The starting design is a 72-residue helical minibinder that lays its second and third helices across the strands and loops of its target, a DUF669 domain-containing protein from Dorea longicatena.

Target sequence: MLLQKLKAGIYTGKIKTYNTRRSNRTGLTYLNLTVTIKANGQKVDFQKSYCLDPGKNMDIIEIMEAVDGVDVDEEADFEKLYNHFFKVSIVYNKLGQPFIAELQVAEDFEVEEEDLF

Starting binder: QELSSEELVREARRVLEIVDADLGPDIDWSKYAGHLFGEYISPYLILARDQPEVAEAIYDAADELLARRLAQ

Computed backbone of the complex, before any changes:
Amino acid sequence: MLLQKLKAGIYTGKIKTYNTRRSNRTGLTYLNLTVTIKANGQKVDFQKSYCLDPGKNMDIIEIMEAVDGVDVDEEADFEKLYNHFFKVSIVYNKLGQPFIAELQVAEDFEVEEEDLF
Amino acid sequence: QELSSEELVREARRVLEIVDADLGPDIDWSKYAGHLFGEYISPYLILARDQPEVAEAIYDAADELLARRLAQ
């Protein structure tokens, strides 16, 4: 039986859960996402974090604009993350560990029926 | 091969020490914070996902490194 490691690349994923956490040491607040991808018929979980503080939050602002639509002048509603599939870019760090390099909302046409879960 | 709670925190700290030593003092640490969580400690956070106190200890180790660097 050949063992296969996860290949670097783009996978379809969903948000499994999220939380927010404020660091007592830095005062910065983060959105922490548990992201599940489907690879080779198996579910694999990853953690992705975004800073929520002004000046450091552009990546999550772009995601929430895609998820919330044009009405983004209100406080972000992270529950809406559950309604979407995501394109999840997986790469390897210098220690040989896979991690999420980028997360983007997937369009309906980018999600194949075999990737639904 | 399961790691105990103490081993998870210890492994996360070892990775953070390697990253700290490798990057040196000239990095803009205010911009690097996301890499510490997403790139280097994510595997340990996933293993600790059902143990909130362990996950918090791992986050705190990364926060300690970041706080020290931001004070420089």
């Amino acid at each position: 039986m050949l063992l296969q490691k996860l290949k670097a690349g783009i996978y379809t994923g969903k948000i499994k859960t999220y939380n927010t956490r404020r660091s007592n040491r830095t005062g910065l607040t983060y959105l922490n996402l548990t992201v599940t991808i489907k690879a080779n018929g198996q579910k694999v979980d990853f953690q992705k974090s975004y800073c929520l503080d002004p000046g450091k939050n552009m990546d999550i602002i772009e995601i929430m604009e895609a998820v919330d639509g044009v009405d983004v002048d209100e406080e972000a509603d992270f529950e809406k993350l559950y309604n979407h599939f995501f394109k999840v870019s997986i790469v390897y760090n210098k220690l040989g560990q896979p991690f999420i390099a980028e997360l983007q909302v997937a369009e309906d046409f980018e999600v194949e029926e075999e990737d639904l879960f | 091969q399961e790691l105990s709670s103490e081993e998870l925190v210890r492994e996360a700290r070892r990775v953070l020490e390697i990253v700290d030593a490798d990057l040196g003092p000239d990095i803009d640490w205010s911009k690097y914070a996301g890499h510490l969580f997403g790139e280097y400690i994510s595997p340990y956070l996933i293993l600790a996902r059902d143990q909130p106190e362990v996950a918090e200890a791992i986050y705190d180790a990364a926060d300690e490194l970041l706080a020290r660097r931001l004070a420089q």

All structures and binding effects here come from computation, not measurement.

The binder's helix 2 runs along the target's Asp45, Phe46 and Gln47 and reaches across to its Asn93 and Phe99. Helix 3 turns an acidic face toward the target's Arg21 and Arg25, while helix 1 meets the target loop carrying Lys94 and Leu95. Each step makes one change to the baseline, the best design so far.

## Step 1: p.Leu45His

Our model suggests that p.Leu45His hinders recognition of the target. The leucine, on helix 2, only grazes the target's Gln47, whereas histidine packs against it and forms a hydrogen bond. The binder's Leu70 also picks up target Thr26, but its Ser42 loses a hydrogen bond to the Gln47 backbone. That may be a poor trade, and the leucine stays.

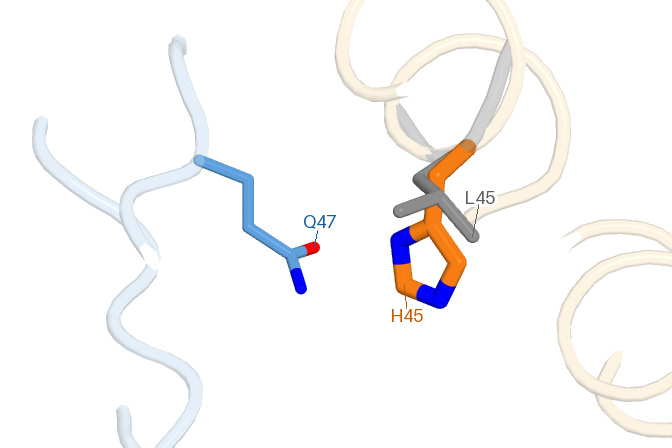
The p.Leu45His change beside target Gln47, with the old side chain gray, the new one orange and the target blue. Dashes in these pictures mark polar contacts in a single prediction; a bond that most other predictions lack is treated as absent in the text.

## Step 2: p.Gly38Thr

Looking at p.Gly38Thr, the predicted binding verdict is favorable. Glycine at this helix 2 position hardly reaches the target's Gln47 and Phe99. Threonine rests against target Lys48 and hydrogen-bonds to the backbone of target Ser49, plausibly fastening the helix to the strand. Elsewhere, the binder's Ser42 exchanges its hydrogen bond to Gln47 for packing, and its Leu70 replaces Leu66 against target Thr26. The change enters the baseline.

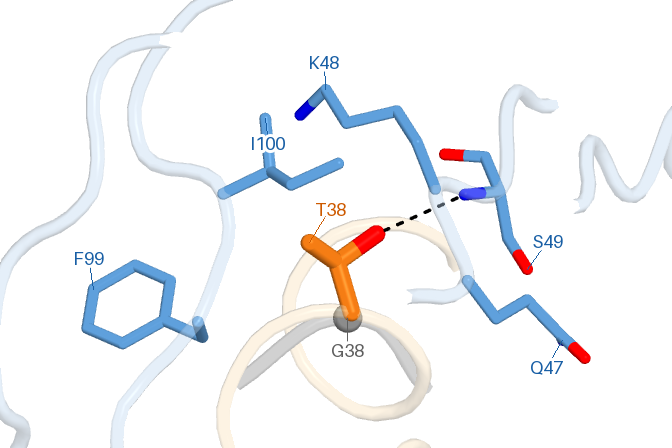
The p.Gly38Thr change among target Gln47, Lys48, Ser49, Phe99 and Ile100.

## Step 3: p.Glu64Ala

I'd call p.Glu64Ala neutral for predicted binding. On helix 3, glutamate and alanine both lean on the target's Arg25, so the carboxylate seems to add little. The baseline keeps glutamate.

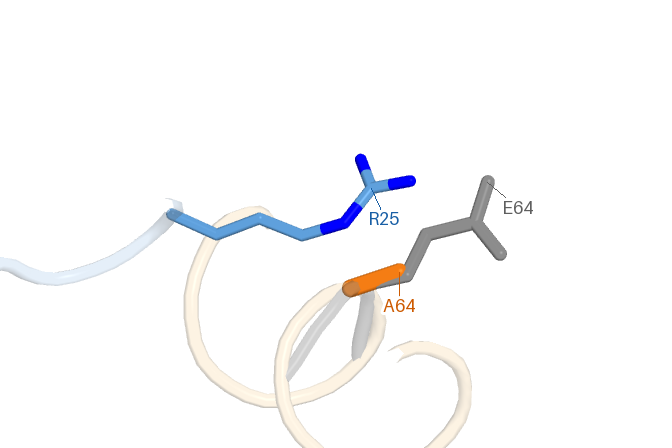
The p.Glu64Ala change next to target Arg25.

## Step 4: p.Tyr44Ile

After p.Tyr44Ile, the binder is expected to hold the target about as tightly as the baseline does. The helix 2 tyrosine hydrogen-bonds to target Gln97, while isoleucine finds no lasting partner. The salt bridge from binder Glu56 to target Arg21 also goes. Neither link looks essential, but the change is not adopted.

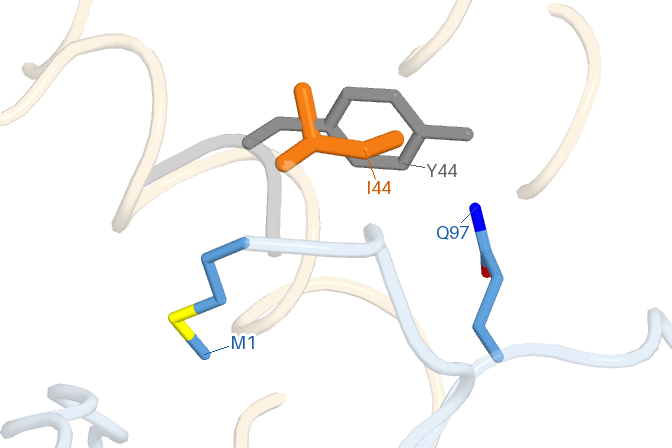
The p.Tyr44Ile change with target Met1 and Gln97.

## Step 5: p.Glu39Thr

With p.Glu39Thr, the computed affinity stays where it was. This helix 2 residue stops packing against target Asn93 but keeps its backbone hydrogen bond there, along with its contact to target Phe99. Binder Tyr40 lets go of target Leu95, and binder Arg49 loses a salt bridge to target Asp45, without evident cost. Glutamate remains.

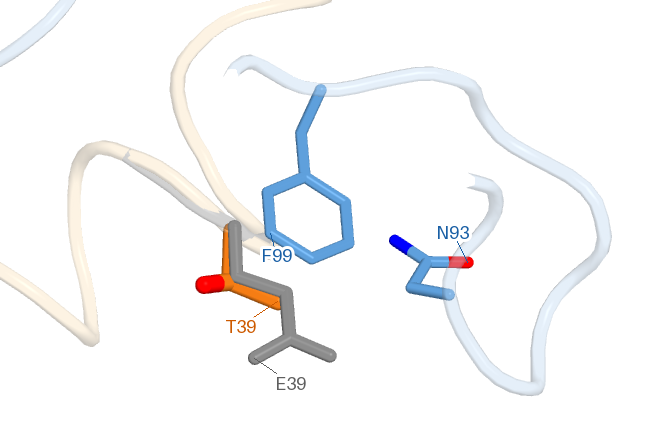
The p.Glu39Thr change near target Asn93 and Phe99.

## Step 6: p.Ile46His

Our model suggests that p.Ile46His severely hinders recognition of the target. From helix 2, isoleucine covers the target's Asp45, Phe46 and Gln47. Histidine holds only Asp45, though it adds a hydrogen bond to that backbone. Binder Leu45 also comes off Gln47, and binder Arg49 leaves target Asp45 and Lys16. I infer that a flat, polar ring cannot reproduce the aliphatic fit, and the change is dropped.

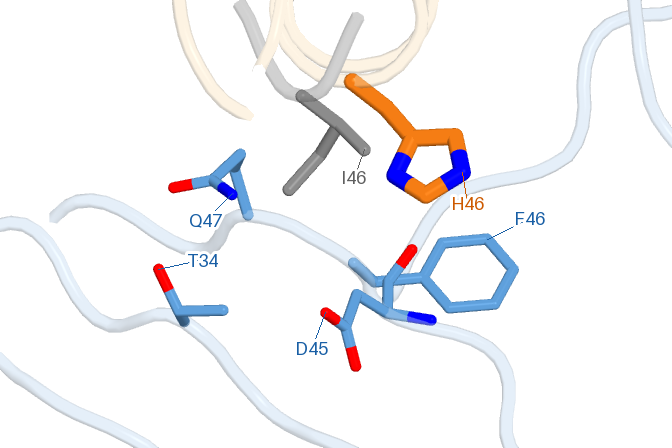
The p.Ile46His change with target Thr34, Asp45, Phe46 and Gln47.

## Step 7: p.Glu39Ile

For p.Glu39Ile, the modelled binding verdict is neutral. Like threonine, isoleucine gives up packing against target Asn93 while preserving the backbone hydrogen bond to it and the contact with target Phe99. A bond made by the main chain would explain this indifference to the side chain. The baseline is unchanged.

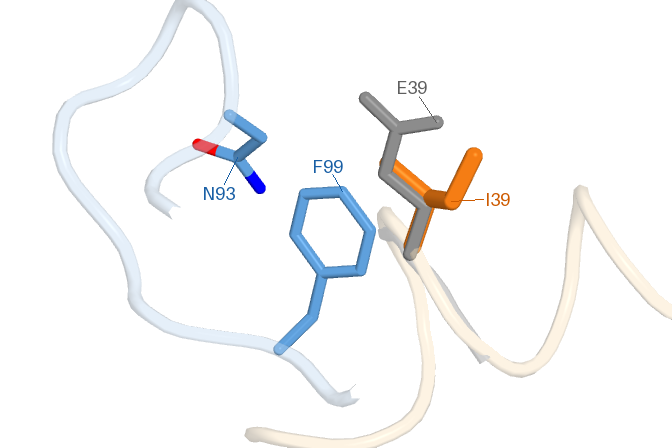
The p.Glu39Ile change beside target Asn93 and Phe99.

## Step 8: p.Glu56Gly

I'd call p.Glu56Gly a draw for predicted binding. Glycine removes a salt bridge from helix 3 to target Arg21 and puts nothing in its place. Surface ion pairs often barely repay the cost of shedding water, which may be the case here. Glutamate is retained.

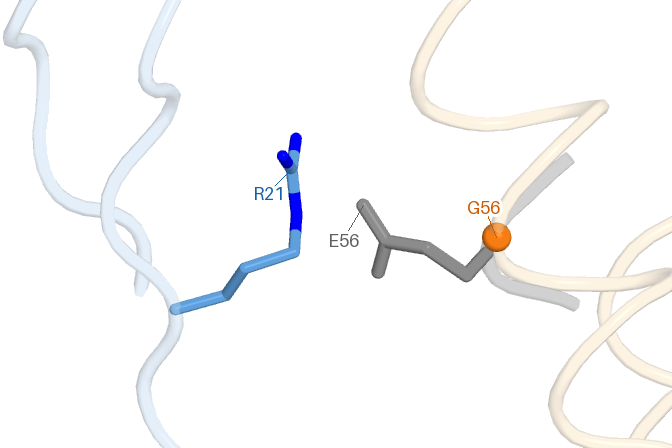
The p.Glu56Gly change near target Arg21.

## Step 9: p.Glu2Tyr

After p.Glu2Tyr, the modelled grip on the target is about as tight as the baseline's. Neither residue makes a persistent target contact from the binder's N-terminal loop, so there is little to gain or lose. The change is set aside.

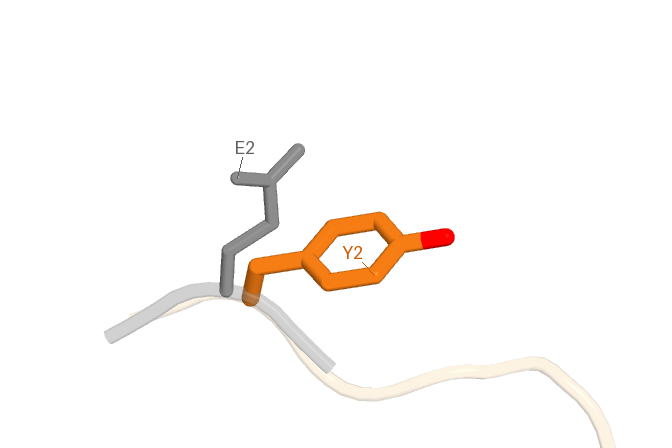
The p.Glu2Tyr change, with no target residue close enough to draw.

## Step 10: p.Ile46Thr

With p.Ile46Thr, the predicted affinity falls. Of isoleucine's packing against target Asp45, Phe46 and Gln47, threonine keeps only Phe46, adding a hydrogen bond to the Gln47 backbone. The binder's Thr38 and Tyr44 gain contacts, but its Asp22, Ser30 and Ala33 lose theirs with target Lys94, Lys56 and Tyr30, respectively. As with histidine, a hydrogen bond apparently fails to replace broad nonpolar coverage. Isoleucine stays.

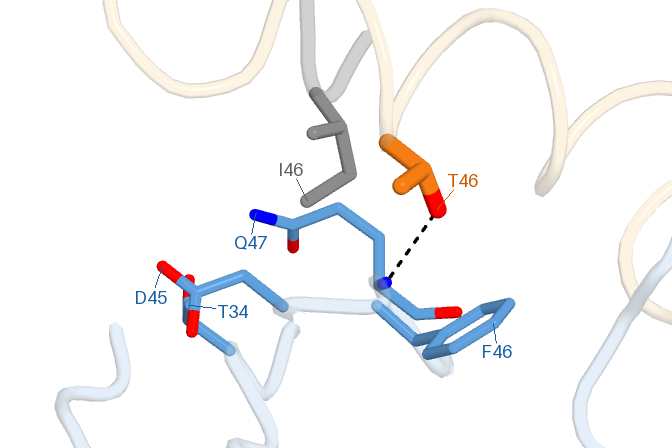
The p.Ile46Thr change with target Thr34, Asp45, Phe46 and Gln47.

## Step 11: p.Asp63Glu

Our model suggests that p.Asp63Glu impairs recognition of the target. Aspartate on helix 3 forms a salt bridge with the target's Arg21, hydrogen-bonds to its Ser23 and rests on its Arg25. Glutamate keeps the latter two partners and hydrogen-bonds to target Thr26, but loses the bridge, while binder Leu45 slips off target Gln47. The extra methylene may carry the charge past its partner. The baseline keeps aspartate.

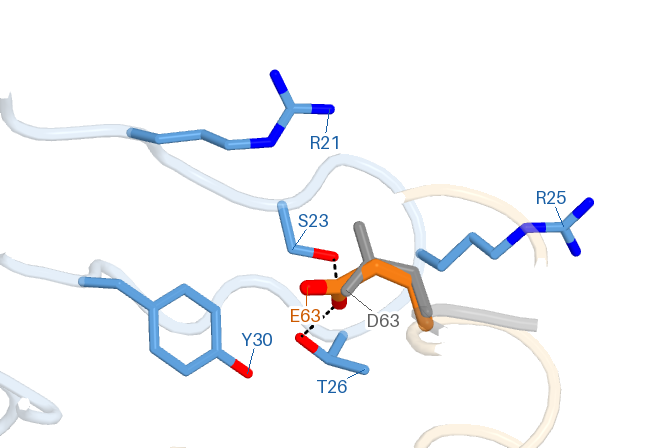
The p.Asp63Glu change among target Arg21, Ser23, Arg25, Thr26 and Tyr30.

## Step 12: p.Glu39Gln

Looking at p.Glu39Gln, the computed binding verdict is neutral. Packing against target Asn93 again disappears, while the backbone hydrogen bond and the contact with target Phe99 survive. Glutamine is nearly glutamate's shape, so this argues that the charge is dispensable. The change is not carried forward.

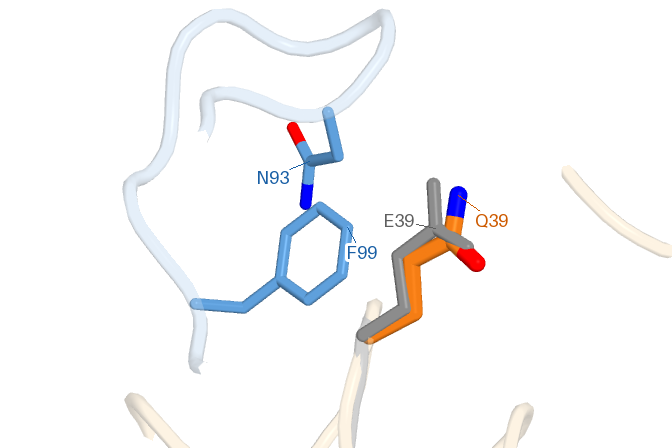
The p.Glu39Gln change next to target Asn93 and Phe99.

## Step 13: p.Tyr59His

I'd call p.Tyr59His a loser for predicted binding. The helix 3 tyrosine lies against the target's Arg21 and hydrogen-bonds to its Asn32 and Gln47. Histidine keeps only the arginine contact, probably because it is too short to reach where the phenolic hydroxyl does. Tyrosine remains.

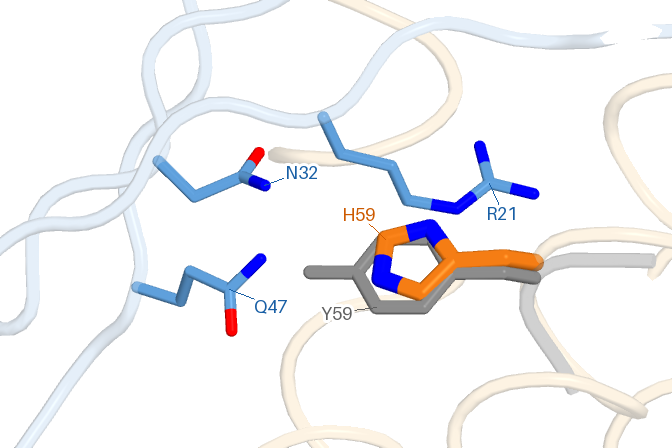
The p.Tyr59His change with target Arg21, Asn32 and Gln47.

## Step 14: p.Asp60Leu

After p.Asp60Leu, the binder is predicted to hold on about as tightly as the baseline. Helix 3 loses a salt bridge to target Arg25, binder Glu64 comes away from that arginine, and leucine merely brushes target Arg21. This ion pair also seems expendable, though aspartate stays in the baseline.

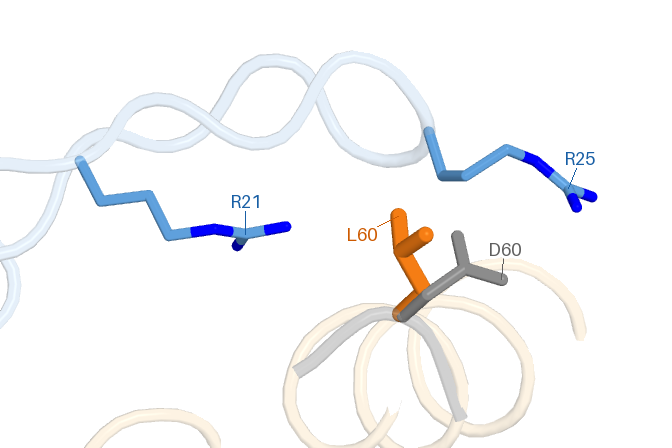
The p.Asp60Leu change near target Arg21 and Arg25.

## Step 15: p.Asp22Glu

With p.Asp22Glu, the computed affinity rises. Aspartate on helix 1 forms a salt bridge with target Lys94, yet glutamate has no stable target contact, so the contacts do not explain the gain. Glutamate's greater helix propensity is one possible reason. The baseline becomes p.Asp22Glu + p.Gly38Thr.

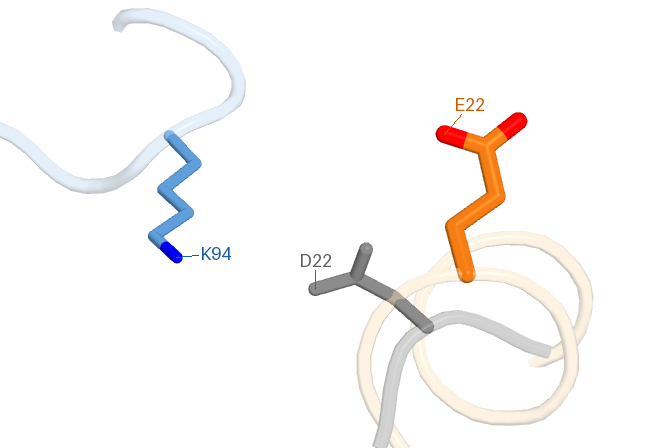
The p.Asp22Glu change beside target Lys94.

## Step 16: p.Arg49Lys

Our model suggests that p.Arg49Lys has little effect on recognition of the target. In the loop after helix 2, arginine pairs with target Asp45 but also sits near the positive charge of target Lys16. Lysine engages neither, so the lost attraction and the relieved repulsion may cancel. Binder Leu66 regains target Thr26, but the change is not kept.

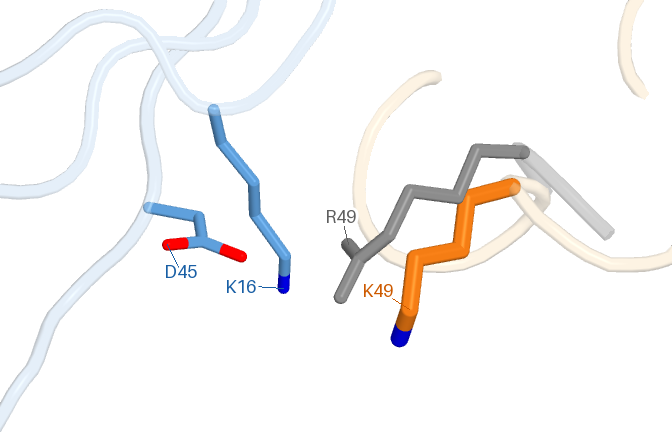
The p.Arg49Lys change with target Lys16 and Asp45.

## Step 17: p.Phe37Glu

For p.Phe37Glu, the predicted binding verdict is favorable. The helix 2 phenylalanine sits against target Tyr30, whereas glutamate only skims target Gln47 and Ser49. Binder Leu66 gains target Thr26, but binder Val15 leaves target Leu95 and binder Tyr44 loses its hydrogen bond to target Gln97. These contacts offer no clear explanation, although added negative charge might suit a target face rich in lysine and arginine. The change joins the baseline.

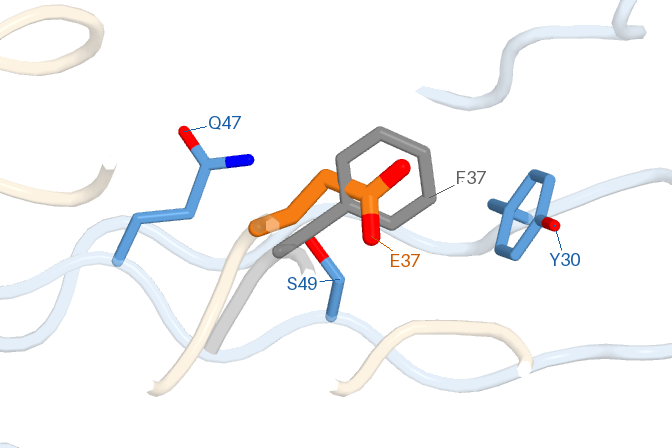
The p.Phe37Glu change among target Tyr30, Gln47 and Ser49.

## Step 18: p.Thr38Asp

I'd call p.Thr38Asp a heavy loser for modelled binding. Aspartate retains threonine's contacts with target Lys48 and the Ser49 backbone, and even adds a salt bridge to the lysine. Among other gains, binder Glu37 pairs with target Arg21. However, binder Glu56 loses that arginine, binder Ala33 leaves target Cys51, and binder Tyr59 loses its hydrogen bond to target Gln47. The contacts alone hardly explain so large a drop; I suspect that partly burying a carboxylate against the strand is costly. Threonine stays.

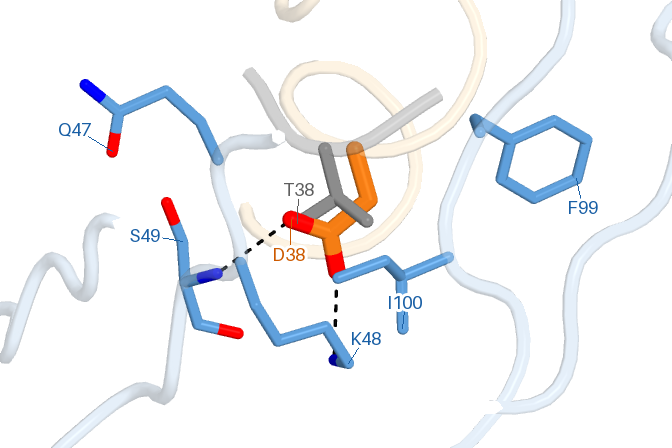
The p.Thr38Asp change among target Gln47, Lys48, Ser49, Phe99 and Ile100.

## Step 19: p.Asp63Gln

After p.Asp63Gln, the expected hold on the target is about as tight as the baseline's. Glutamine gives up the salt bridge to the target's Arg21, keeps its Ser23 and Arg25, and adds hydrogen bonds to its Thr26 and Tyr30, also packing against that ring. Binder Ser42 settles against target Gln47, while binder Tyr59 loses its hydrogen bond to target Asn32.

Glutamate is equally long and fared worse, so a neutral amide engaging Tyr30 may better offset the lost bridge, though the baselines differ. Aspartate is retained.

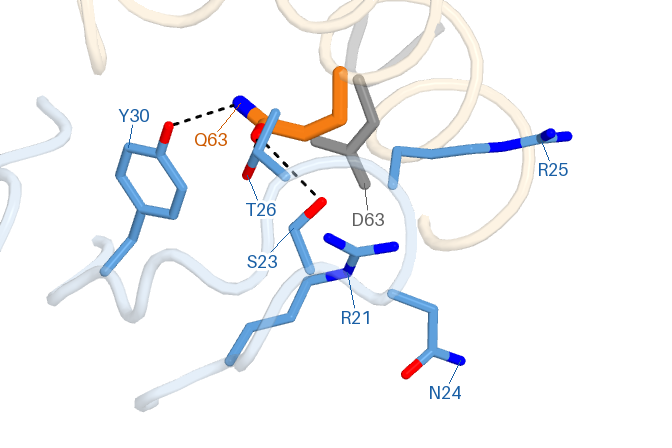
The p.Asp63Gln change with target Arg21, Ser23, Asn24, Arg25, Thr26 and Tyr30.

## The final design

The best design is p.Asp22Glu + p.Phe37Glu + p.Gly38Thr. It is predicted to bind far better than the start, with a confidently modelled interface.

Final binder: QELSSEELVREARRVLEIVDAELGPDIDWSKYAGHLETEYISPYLILARDQPEVAEAIYDAADELLARRLAQ

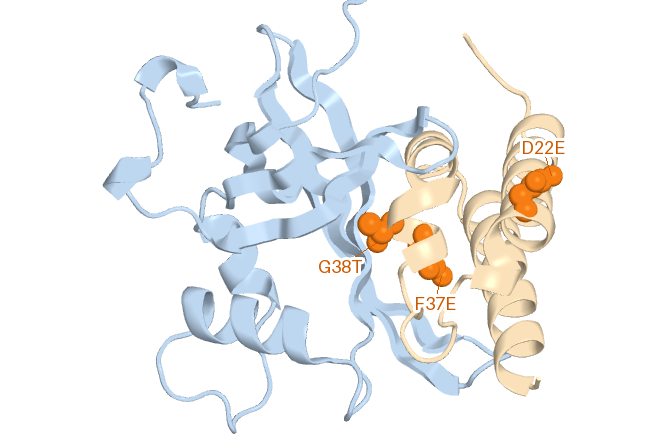
The whole final complex, with the target pale blue, the binder pale orange and the side chains that differ from the start as orange spheres.

## What this target wants

The predictions favor a binder anchored at positions 38, 46, 59 and 63. On helix 2, they prefer a small, uncharged hydrogen-bonding threonine at 38, facing target Lys48 and Ser49, and a nonpolar isoleucine at 46, covering target Asp45 to Gln47. On helix 3, they favor tyrosine's reach at 59, and either a short aspartate or a neutral glutamine at 63 beside target Ser23. Glutamate is preferred at binder positions 22 and 37, for reasons the contacts leave open.

Binder position 39, which hydrogen-bonds through its backbone, accepts varied side chains, and positions 2, 44, 49, 56, 60 and 64 each tolerate the one replacement tried. The changes to avoid, by these predictions, are above all aspartate at 38 and histidine at 46, followed by threonine at 46, histidine at 45 or 59, and glutamate at 63. Most of those add a hydrogen bond or salt bridge, so a new polar contact is by itself a poor reason to expect tighter binding to this target.